# Designing a minibinder for an archaeal DinB-like protein

The target was a DinB-like domain-containing protein from a Thorarchaeota archaeon, possibly a single domain of that protein.

Target sequence: MQEPLLEMVRIALSGRHIHINPVHALEGIDADQAAAVPVDGVHSCWHLLHHTVFWQDLMLEALRGKTVGWPETNSVSWPAPREKCDARVWSDLVGRFRDGVAEAKTLAESVDAKTALPGWPKVTASGAFMILAQHNAYHIGEIVVMRQVLGFWPPPGKSQTFF

Starting binder sequence: GIEAELRRLFAEIFSEVDFDDPEELREFKEVDRFYISYQLALLKEKILAAASGEPFEPSSPLPTFERFLRPLSKSFLRRIRRRRRS

Predicted structure:
């Protein structure tokens, strides 16, 4: 993908000039904080990141030019009722999110904007990058709200006004 | 509800954006930013109401539709408006 479109995708993935970088928004969360909810019926940071990474992985498969096994229902993208969030599970999700964003930026450099995606036939590469960026920004924003409500925002060394 | 109408309008804008046009992507990013900010503010209100045991009563969204469309060019807006009429 060539400039200036490549720069727009980079901005969308990083939040530069608009909101906190989605990767930075996760700093300083431990597993107990990640699993916490303020009230019944809302998703924890853990639920939100699990869901985010689930869809990011599938969209990255499509952007790599692979066939994608899209699930029939959205419900499979959330943790199963018996799953638990310990430090290892949480750290793995954070790493997968970070590495997936970095890969998206790298793919954007080499993939043509109008490239058709065999695994996602109704969406071109540029559309897929923007869907990925929007989906990440939305759910990371929900995590920021959750951190604020539960009292562990901002991340260490960050200002509360960089929101 | 009005949340559902905003989600539908956002989907229509997304379907009409020309991903090869940097200016339409910038306009869409501004719409996207406003959409996200609105939904996050609403989520915070829902959580706080639930925590206090109060019924959730959202603010009026009418100015939200106008502000939602503000970043879009006249050409882009005409495509969105034709779609909504059909």
């Amino acid at each position: 993908m060539q400039e200036p479109l490549l720069e727009m995708v980079r901005i969308a993935l990083s939040g530069r000039h608009i909101h906190i970088n989605p990767v930075h928004a996760l700093e300083g969360i431990d597993a107990d904080q990640a699993a916490a909810v303020p009230v019944d019926g809302v998703h924890s940071c853990w639920h939100l990141l699990h869901h985010t990474v689930f869809w990011q992985d599938l969209m990255l498969e499509a952007l790599r030019g692979k066939t994608v096994g899209w699930p029939e229902t959205n419900s499979v993208s959330w943790p199963a009722p018996r799953e638990k969030c310990d430090a290892r599970v949480w750290s793995d999700l954070v790493g997968r999110f970070r590495d997936g964003v970095a890969e998206a930026k790298t793919l954007a450099e080499s993939v043509d904007a109008k490239t058709a995606l065999p695994g996602w036939p109704k969406v071109t590469a540029s559309g897929a990058f923007m869907i990925l960026a929007q989906h990440n920004a939305y759910h990371i924003g929900e995590i920021v709200v959750m951190r604020q409500v539960l009292g562990f925002w901002p991340p260490p060394g960050k200002s509360q006004t960089f929101f | 509800g009005i949340e559902a109408e905003l989600r539908r309008l956002f989907a229509e804008i997304f379907s009409e954006v020309d991903f090869d046009d940097p200016e339409e992507l910038r306009e869409f990013k501004e719409v996207d930013r406003f959409y996200i900010s609105y939904q996050l503010a609403l989520l915070k209100e829902k959580i706080l109401a639930a925590a206090s045991g109060e019924p959730f009563e959202p603010s009026s969204p009418l100015p939200t539709f106008e502000r939602f469309l503000r970043p879009l060019s006249k050409s882009f807006l005409r495509r969105i408006r034709r779609r909504r009429r059909s």

All structures and outcomes described here were computed, and none was measured in an experiment.

## Trial 1: F19I and L25V

The changes F19I and L25V pushed predicted binding downward from the starting design, which served as the first reference. The binder's loop residue Phe19 had rested against the target's Ser126, Gly127 and Met130, while Leu25 in its second helix met the target's Met8 and Met130. The variant could not be placed reliably on the target. Both replacements were smaller and branched close to the backbone, so they may have fallen short of this largely nonpolar surface.

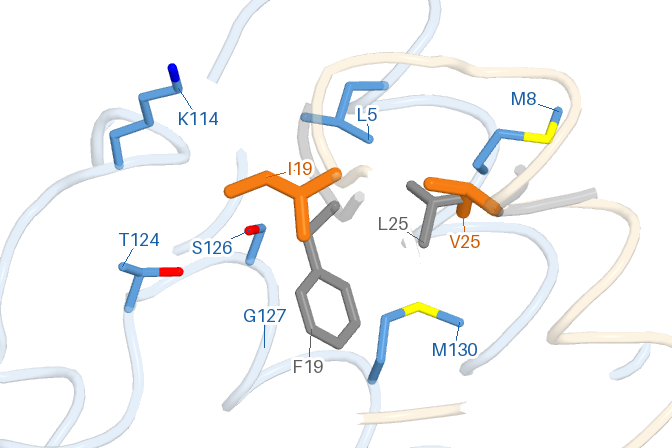
F19I and L25V laid onto the earlier pose near the target's Met8, Ser126, Gly127 and Met130, with old side chains gray, new ones orange and target residues blue. Only one of the repeated predictions is pictured each time, with dashes for its possible hydrogen bonds; some don't hold up in repeat predictions, and the text doesn't count them.

## Trial 2: F14W, E30F and I47F

When F14W, E30F and I47F were introduced into the reference, modelled binding declined. The binder's Phe14 had touched the target's Ile131, Ile47 had met the target's Pro38 and Val149, and Glu30 had no consistent partner. Larger rings may have crowded the occupied sites, but the variant's position was too uncertain to show this.

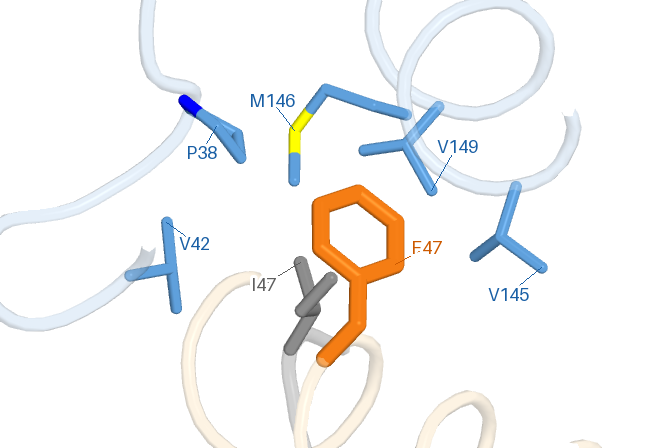
I47F laid onto the earlier pose near the target's Pro38, Val42, Met146 and Val149.

## Trial 3: D20F

Following D20F, predicted binding was reduced. The binder's loop residue Asp20 had lain against the target's Lys114, and no dependable arrangement emerged with phenylalanine. The change removed a negative charge beside a positive one, although the contacts did not establish that as the cause.

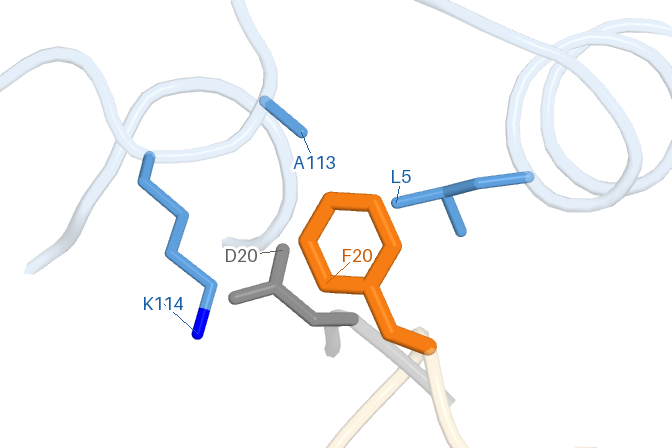
D20F beside the target's Leu5, Ala113 and Lys114.

## Trial 4: Y35Q and K44Q

The variant carrying Y35Q and K44Q had lower computed affinity than the reference. The binder's Tyr35 had made no steady contact, whereas Lys44 had leaned on the target's Val145. Lysine's long hydrocarbon stem can cover a nonpolar neighbor, and glutamine offers less of that surface. With two changes and no reliable model of the complex, however, the cause remained open.

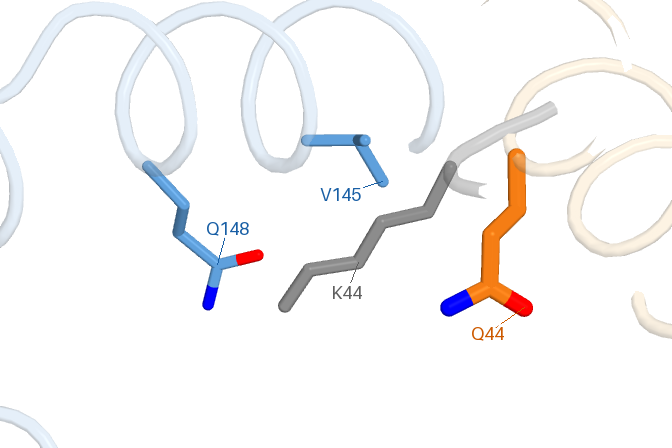
K44Q beside the target's Val145 and Gln148.

## Trial 5: Y35M, L40H and L43I

Together, Y35M, L40H and L43I pushed predicted binding downward and left the binder's placement uncertain. Its Leu40 had covered the target's Gly141, Glu142 and Val145, and Leu43 had shared the last two, while Tyr35 had no regular partner. Glycine lets a neighboring helix approach closely, so a bulky histidine ring may have fitted poorly there, though the other changes could also have contributed.

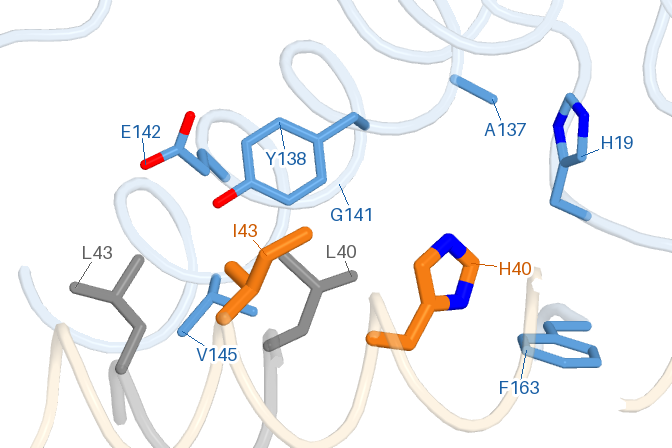
L40H and L43I near the target's Gly141, Glu142 and Val145.

## Trial 6: F10I

When F10I was introduced into the reference, modelled binding declined. Phe10, in the binder's first helix, had lain against the target's Gln134, and the isoleucine variant found no convincing position. A flat ring may have covered the glutamine better than a shorter, branched side chain could.

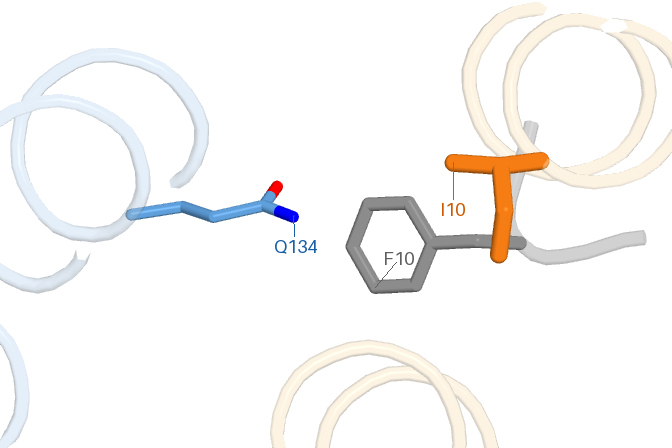
F10I beside the target's Gln134.

## Trial 7: F14E and D20P

Following F14E and D20P, predicted binding was reduced. The binder's Phe14 had contacted the target's Ile131, and Asp20 the target's Lys114, but the new contacts could not be determined. Glutamate brought a charge to a hydrophobic contact and proline restricted the loop backbone, either of which might have been costly.

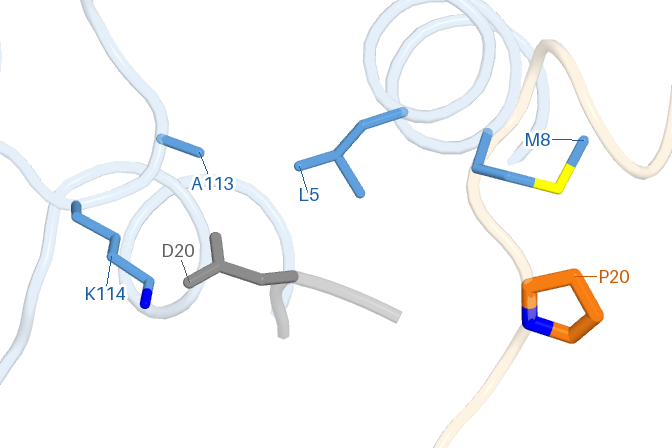
D20P laid onto the earlier pose near the target's Leu5, Ala113 and Lys114.

## Trial 8: I36L

The I36L variant had higher computed affinity and became the new reference. Ile36, in the binder's second helix, had only grazed the target's Gln134, Ala137 and Tyr138. Leu36 settled against the target's His19, Ala137 and Tyr138, although the binder's Ile47 lost touch with the target's Pro38.

The two isomers differ in shape rather than size. Leucine branches farther from the backbone, which probably put its bulk where the target could receive it, and it is also generally more favorable in a helix.

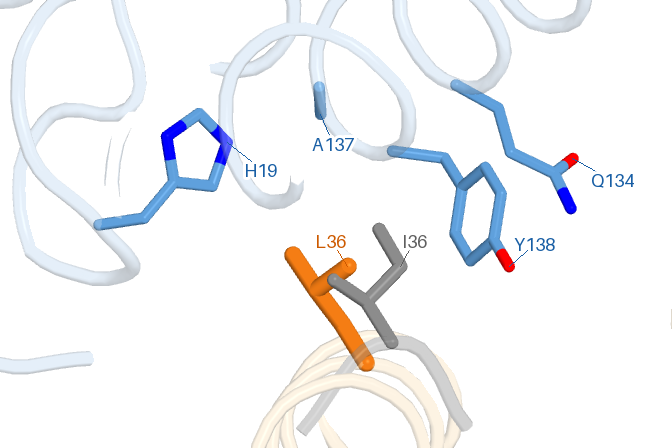
I36L among the target's His19, Gln134, Ala137 and Tyr138.

## Trial 9: P22H

P22H pushed predicted binding sharply downward. The binder's Pro22, early in the second helix, had rested against the target's Pro4, and the histidine variant could not be positioned with confidence. A larger, polar ring was probably a poor substitute at this compact nonpolar contact.

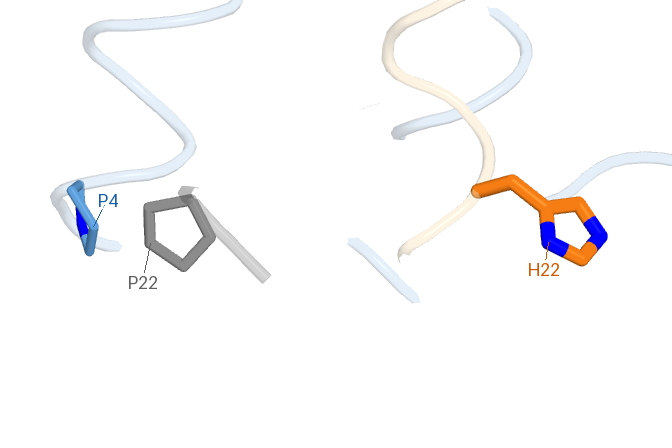
P22H laid onto the earlier pose beside the target's Pro4.

## Trial 10: D20N and L40N

When D20N and L40N were introduced into the reference, modelled binding declined steeply, with no reliable arrangement of the complex. In this reference, the binder's Asp20 formed a salt bridge with the target's Lys114, and Leu40 contacted the target's Gly141, Glu142, Val145 and Phe163. Asparagine could not supply the charge at the first site and brought a polar amide to the second, so both changes were plausible causes.

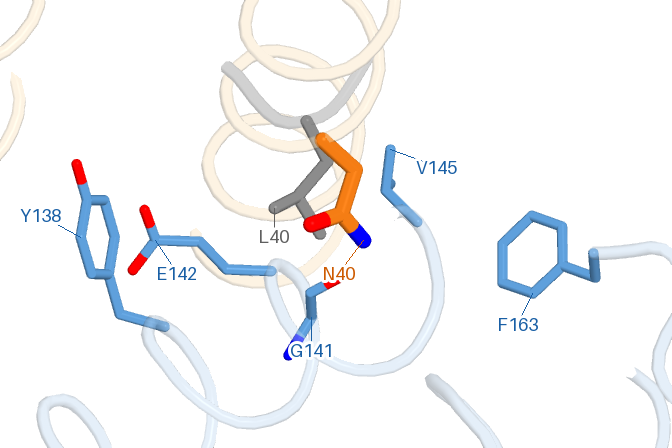
L40N near the target's Gly141, Glu142, Val145 and Phe163.

## Trial 11: D20N and K44A

Following D20N and K44A, predicted binding was greatly reduced, and the binder's position was again unresolved. Besides giving up the salt bridge to the target's Lys114, the variant shortened the binder's Lys44, which had touched the target's Val145 and hydrogen-bonded to its Gln148. Alanine was too short for that hydrogen bond. D20N was shared with the previous trial but was never tested alone, so its part in the loss was unknown.

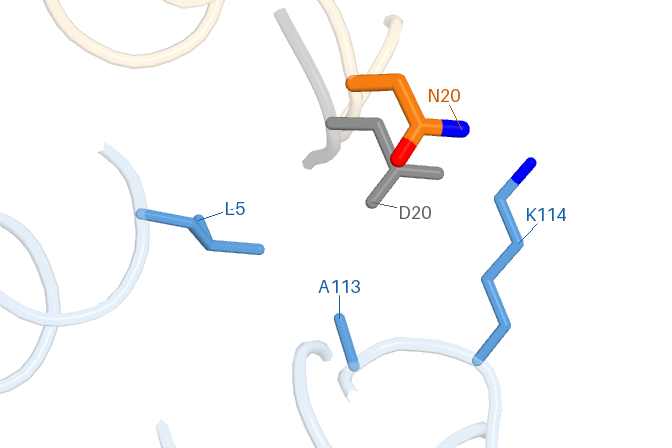
D20N laid onto the earlier pose near the target's Leu5, Ala113 and Lys114.

## Trial 12: D20K, P22K and A51Q

The variant carrying D20K, P22K and A51Q had lower computed affinity than the reference. On the binder, Asp20 had paired with the target's Lys114, Pro22 had met the target's Pro4, and Ala51 had just brushed the target's Pro38 and Val39. No trustworthy placement was found. Like charges at binder position 20 and the target's Lys114 may have repelled, and Lys22 put a long, charged side chain at a nonpolar site.

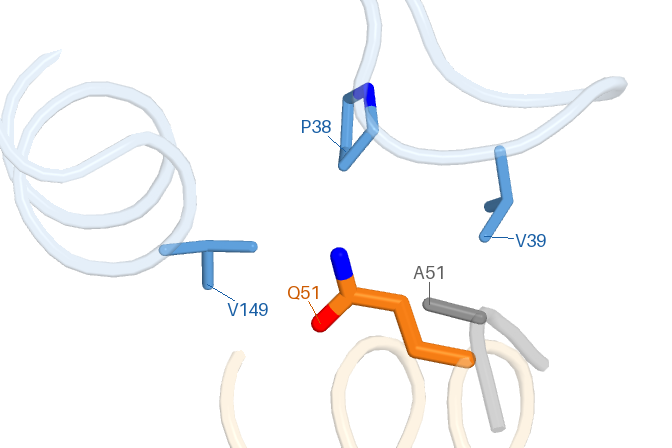
A51Q near the target's Pro38, Val39 and Val149.

## Trial 13: D20F and A51R

D20F and A51R pushed predicted binding upward, and both were carried into the new reference. The binder's Phe20 traded the salt bridge for packing against the target's Ala113, Lys114 and Thr124. Where Ala51 had hardly reached the target, Arg51 lay against the target's Pro38 and Val149 and hydrogen-bonded to the Pro38 backbone. Arginine suits such a site because it combines a nonpolar stem with a hydrogen-donating tip. The binder's Pro22, Lys29 and Leu43 also gained contacts with the target's Leu5, Met130 and Val145, respectively.

D20F alone had lowered predicted binding in trial 3, before Leu36 was present. Its value may therefore have depended on the surrounding sequence, or Arg51 may have outweighed a continuing cost.

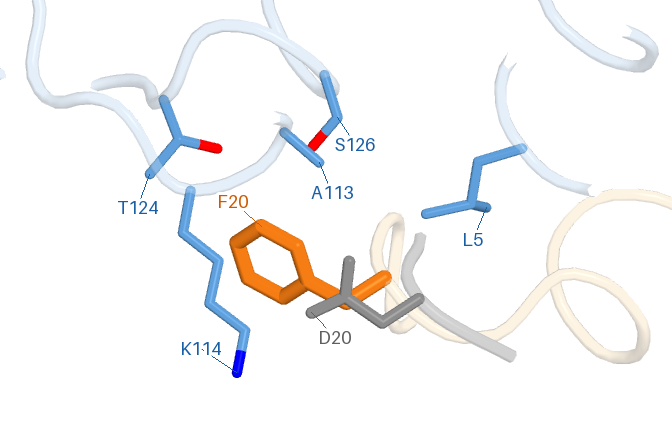
D20F near the target's Ala113, Lys114, Thr124 and Ser126.

## Trial 14: P22V, D32F and L40T

When P22V, D32F and L40T were introduced into the reference, modelled binding improved greatly, and this variant became the reference. The binder's Val22 kept proline's contacts with the target's Pro4 and Leu5 and added Met8. Asp32 had scarcely met the target's Gln134, whereas Phe32 covered both Gln134 and Ala137. Thr40 kept leucine's contacts with the target's Gly141 and Val145 but not Glu142. Nearby, the binder's Tyr35 and Gln39 gained contact with the target's Tyr138, and Leu36 with the target's His19, while Lys29 left the target's Met130.

Added hydrophobic surface at positions 22 and 32, with less bulk at 40, may have let the second helix seat more closely. The individual contributions were not separated.

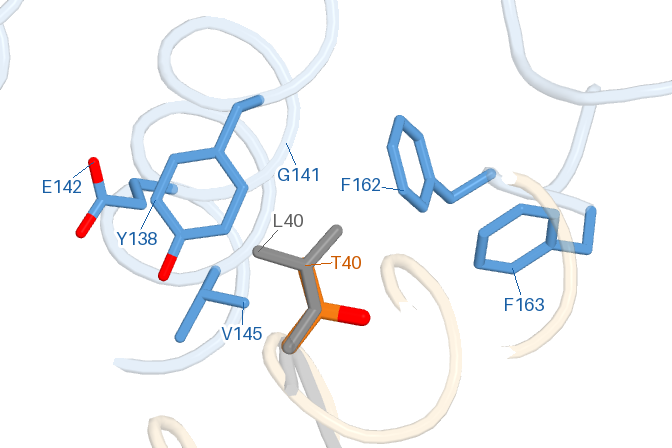
L40T near the target's Gly141, Glu142, Val145 and Phe163.

## Trial 15: F10Y and A50K

Following F10Y and A50K, predicted binding was greatly reduced. The binder's Tyr10 made only slight contact with the target's Gln134, against which Phe10 had rested. Lys50 kept alanine's contact with the target's Val39 and added a hydrogen bond to the backbone of its Asp40. The binder also gained a contact from Phe28 to the target's Met130 and a hydrogen bond from Arg51 to the target's Val149 backbone.

However, the binder's Phe19 lost its backbone hydrogen bond to the target's Ser126, along with its packing against Ser126 and Gly127. Loosening this loop may have outweighed the gains.

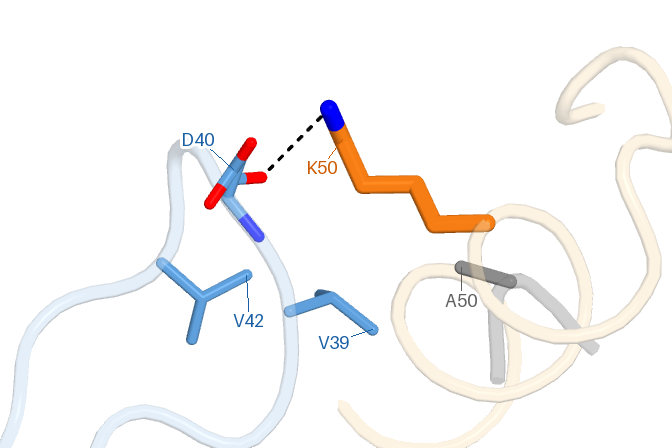
A50K near the target's Val39, Asp40 and Val42.

## Trial 16: F10Y, R33K and A50K

The variant carrying F10Y, R33K and A50K had much lower computed affinity than the reference. This time the binder's Tyr10 both touched and hydrogen-bonded to the target's Gln134, and Lys33 preserved arginine's contact with the target's Ile18. Lys50 behaved as before, while Arg51 gained contact with the target's Val39 and again bonded to the Val149 backbone. Yet the binder's Val22 and Arg26 lost the target's Met8, and Leu48 lost the target's Val149.

In both trials with F10Y and A50K, new hydrogen bonds came with lost packing elsewhere, suggesting a poorer overall fit. Neither change could be blamed individually.

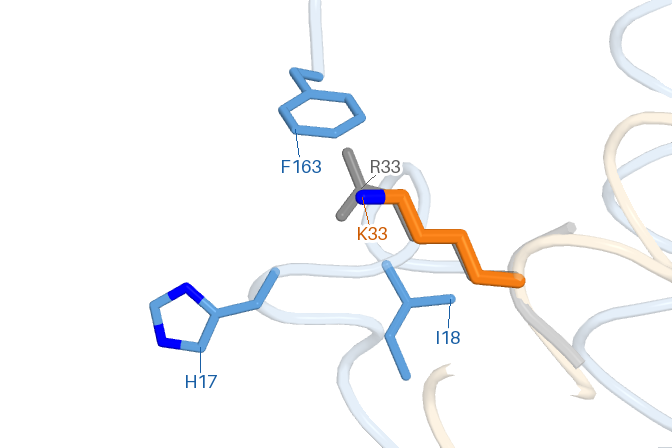
R33K near the target's His17, Ile18 and Phe163.

## Trial 17: V22A

V22A pushed predicted binding sharply downward. The binder's Val22 had contacted the target's Pro4, Leu5 and Met8, but Ala22 made no lasting contact, and the binder shifted. Its Phe19 lost the hydrogen bond to the target's Ser126 and the packing against Ser126 and Gly127. New contacts from the binder's Phe14, Lys29 and Phe32 to the target's Met130, Ile11 and Ala12, respectively, did not compensate. This isolated change suggested that valine's extra methyl groups helped hold that end of the binder in place.

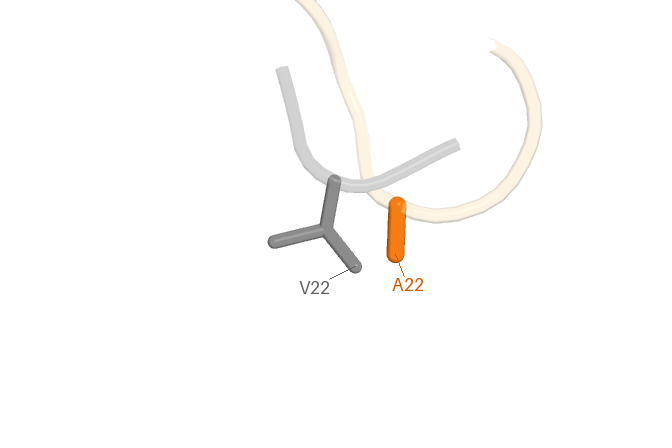
V22A with the old binder laid onto the new pose, where no target residue was close enough to be drawn.

## The final design

The best design came from trial 14 and carried D20F, P22V, D32F, I36L, L40T and A51R. It was predicted to bind far better than the starting design, and its interface was modelled with confidence.

Final binder sequence: GIEAELRRLFAEIFSEVDFFDVEELREFKEVFRFYLSYQTALLKEKILAARSGEPFEPSSPLPTFERFLRPLSKSFLRRIRRRRRS

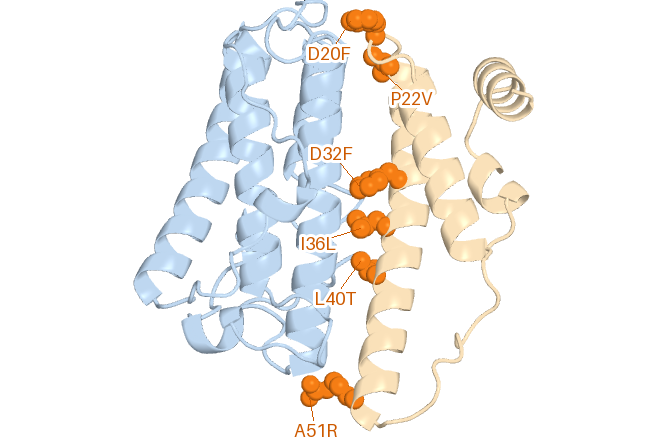
The final complex, with the target pale blue, the binder pale orange and the side chains that differ from the start as orange spheres.

## What the predictions favored

The predictions favored a largely hydrophobic interface along the binder's second helix and the preceding loop. Single changes gave the clearest evidence. Position 36 preferred leucine to isoleucine against the target's His19, Ala137 and Tyr138. Position 22 called for a compact nonpolar side chain large enough to reach the target's Pro4, Leu5 and Met8: valine served, while alanine and histidine fared badly. Position 10 preferred phenylalanine to isoleucine beside the target's Gln134.

Combined changes gave less certain support to binder Phe20 near the target's Lys114, Phe32 over the target's Gln134 and Ala137, a small Thr40 opposite the target's Gly141, and a long, hydrogen-donating Arg51 at the target's Pro38. The best design also kept the binder's Phe19 against the target's Ser126, Gly127 and Met130, nonpolar Phe14, Leu25, Leu43 and Ile47 against their respective patches, and the stem of Lys44 on the target's Val145.

The predictions argued against combinations that shrank the side chains at binder positions 19 and 25, enlarged those at 14 and 47, placed histidine or asparagine at 40, or paired Tyr10 with Lys50. They also warned against accepting extra hydrogen bonds when established packing was lost elsewhere.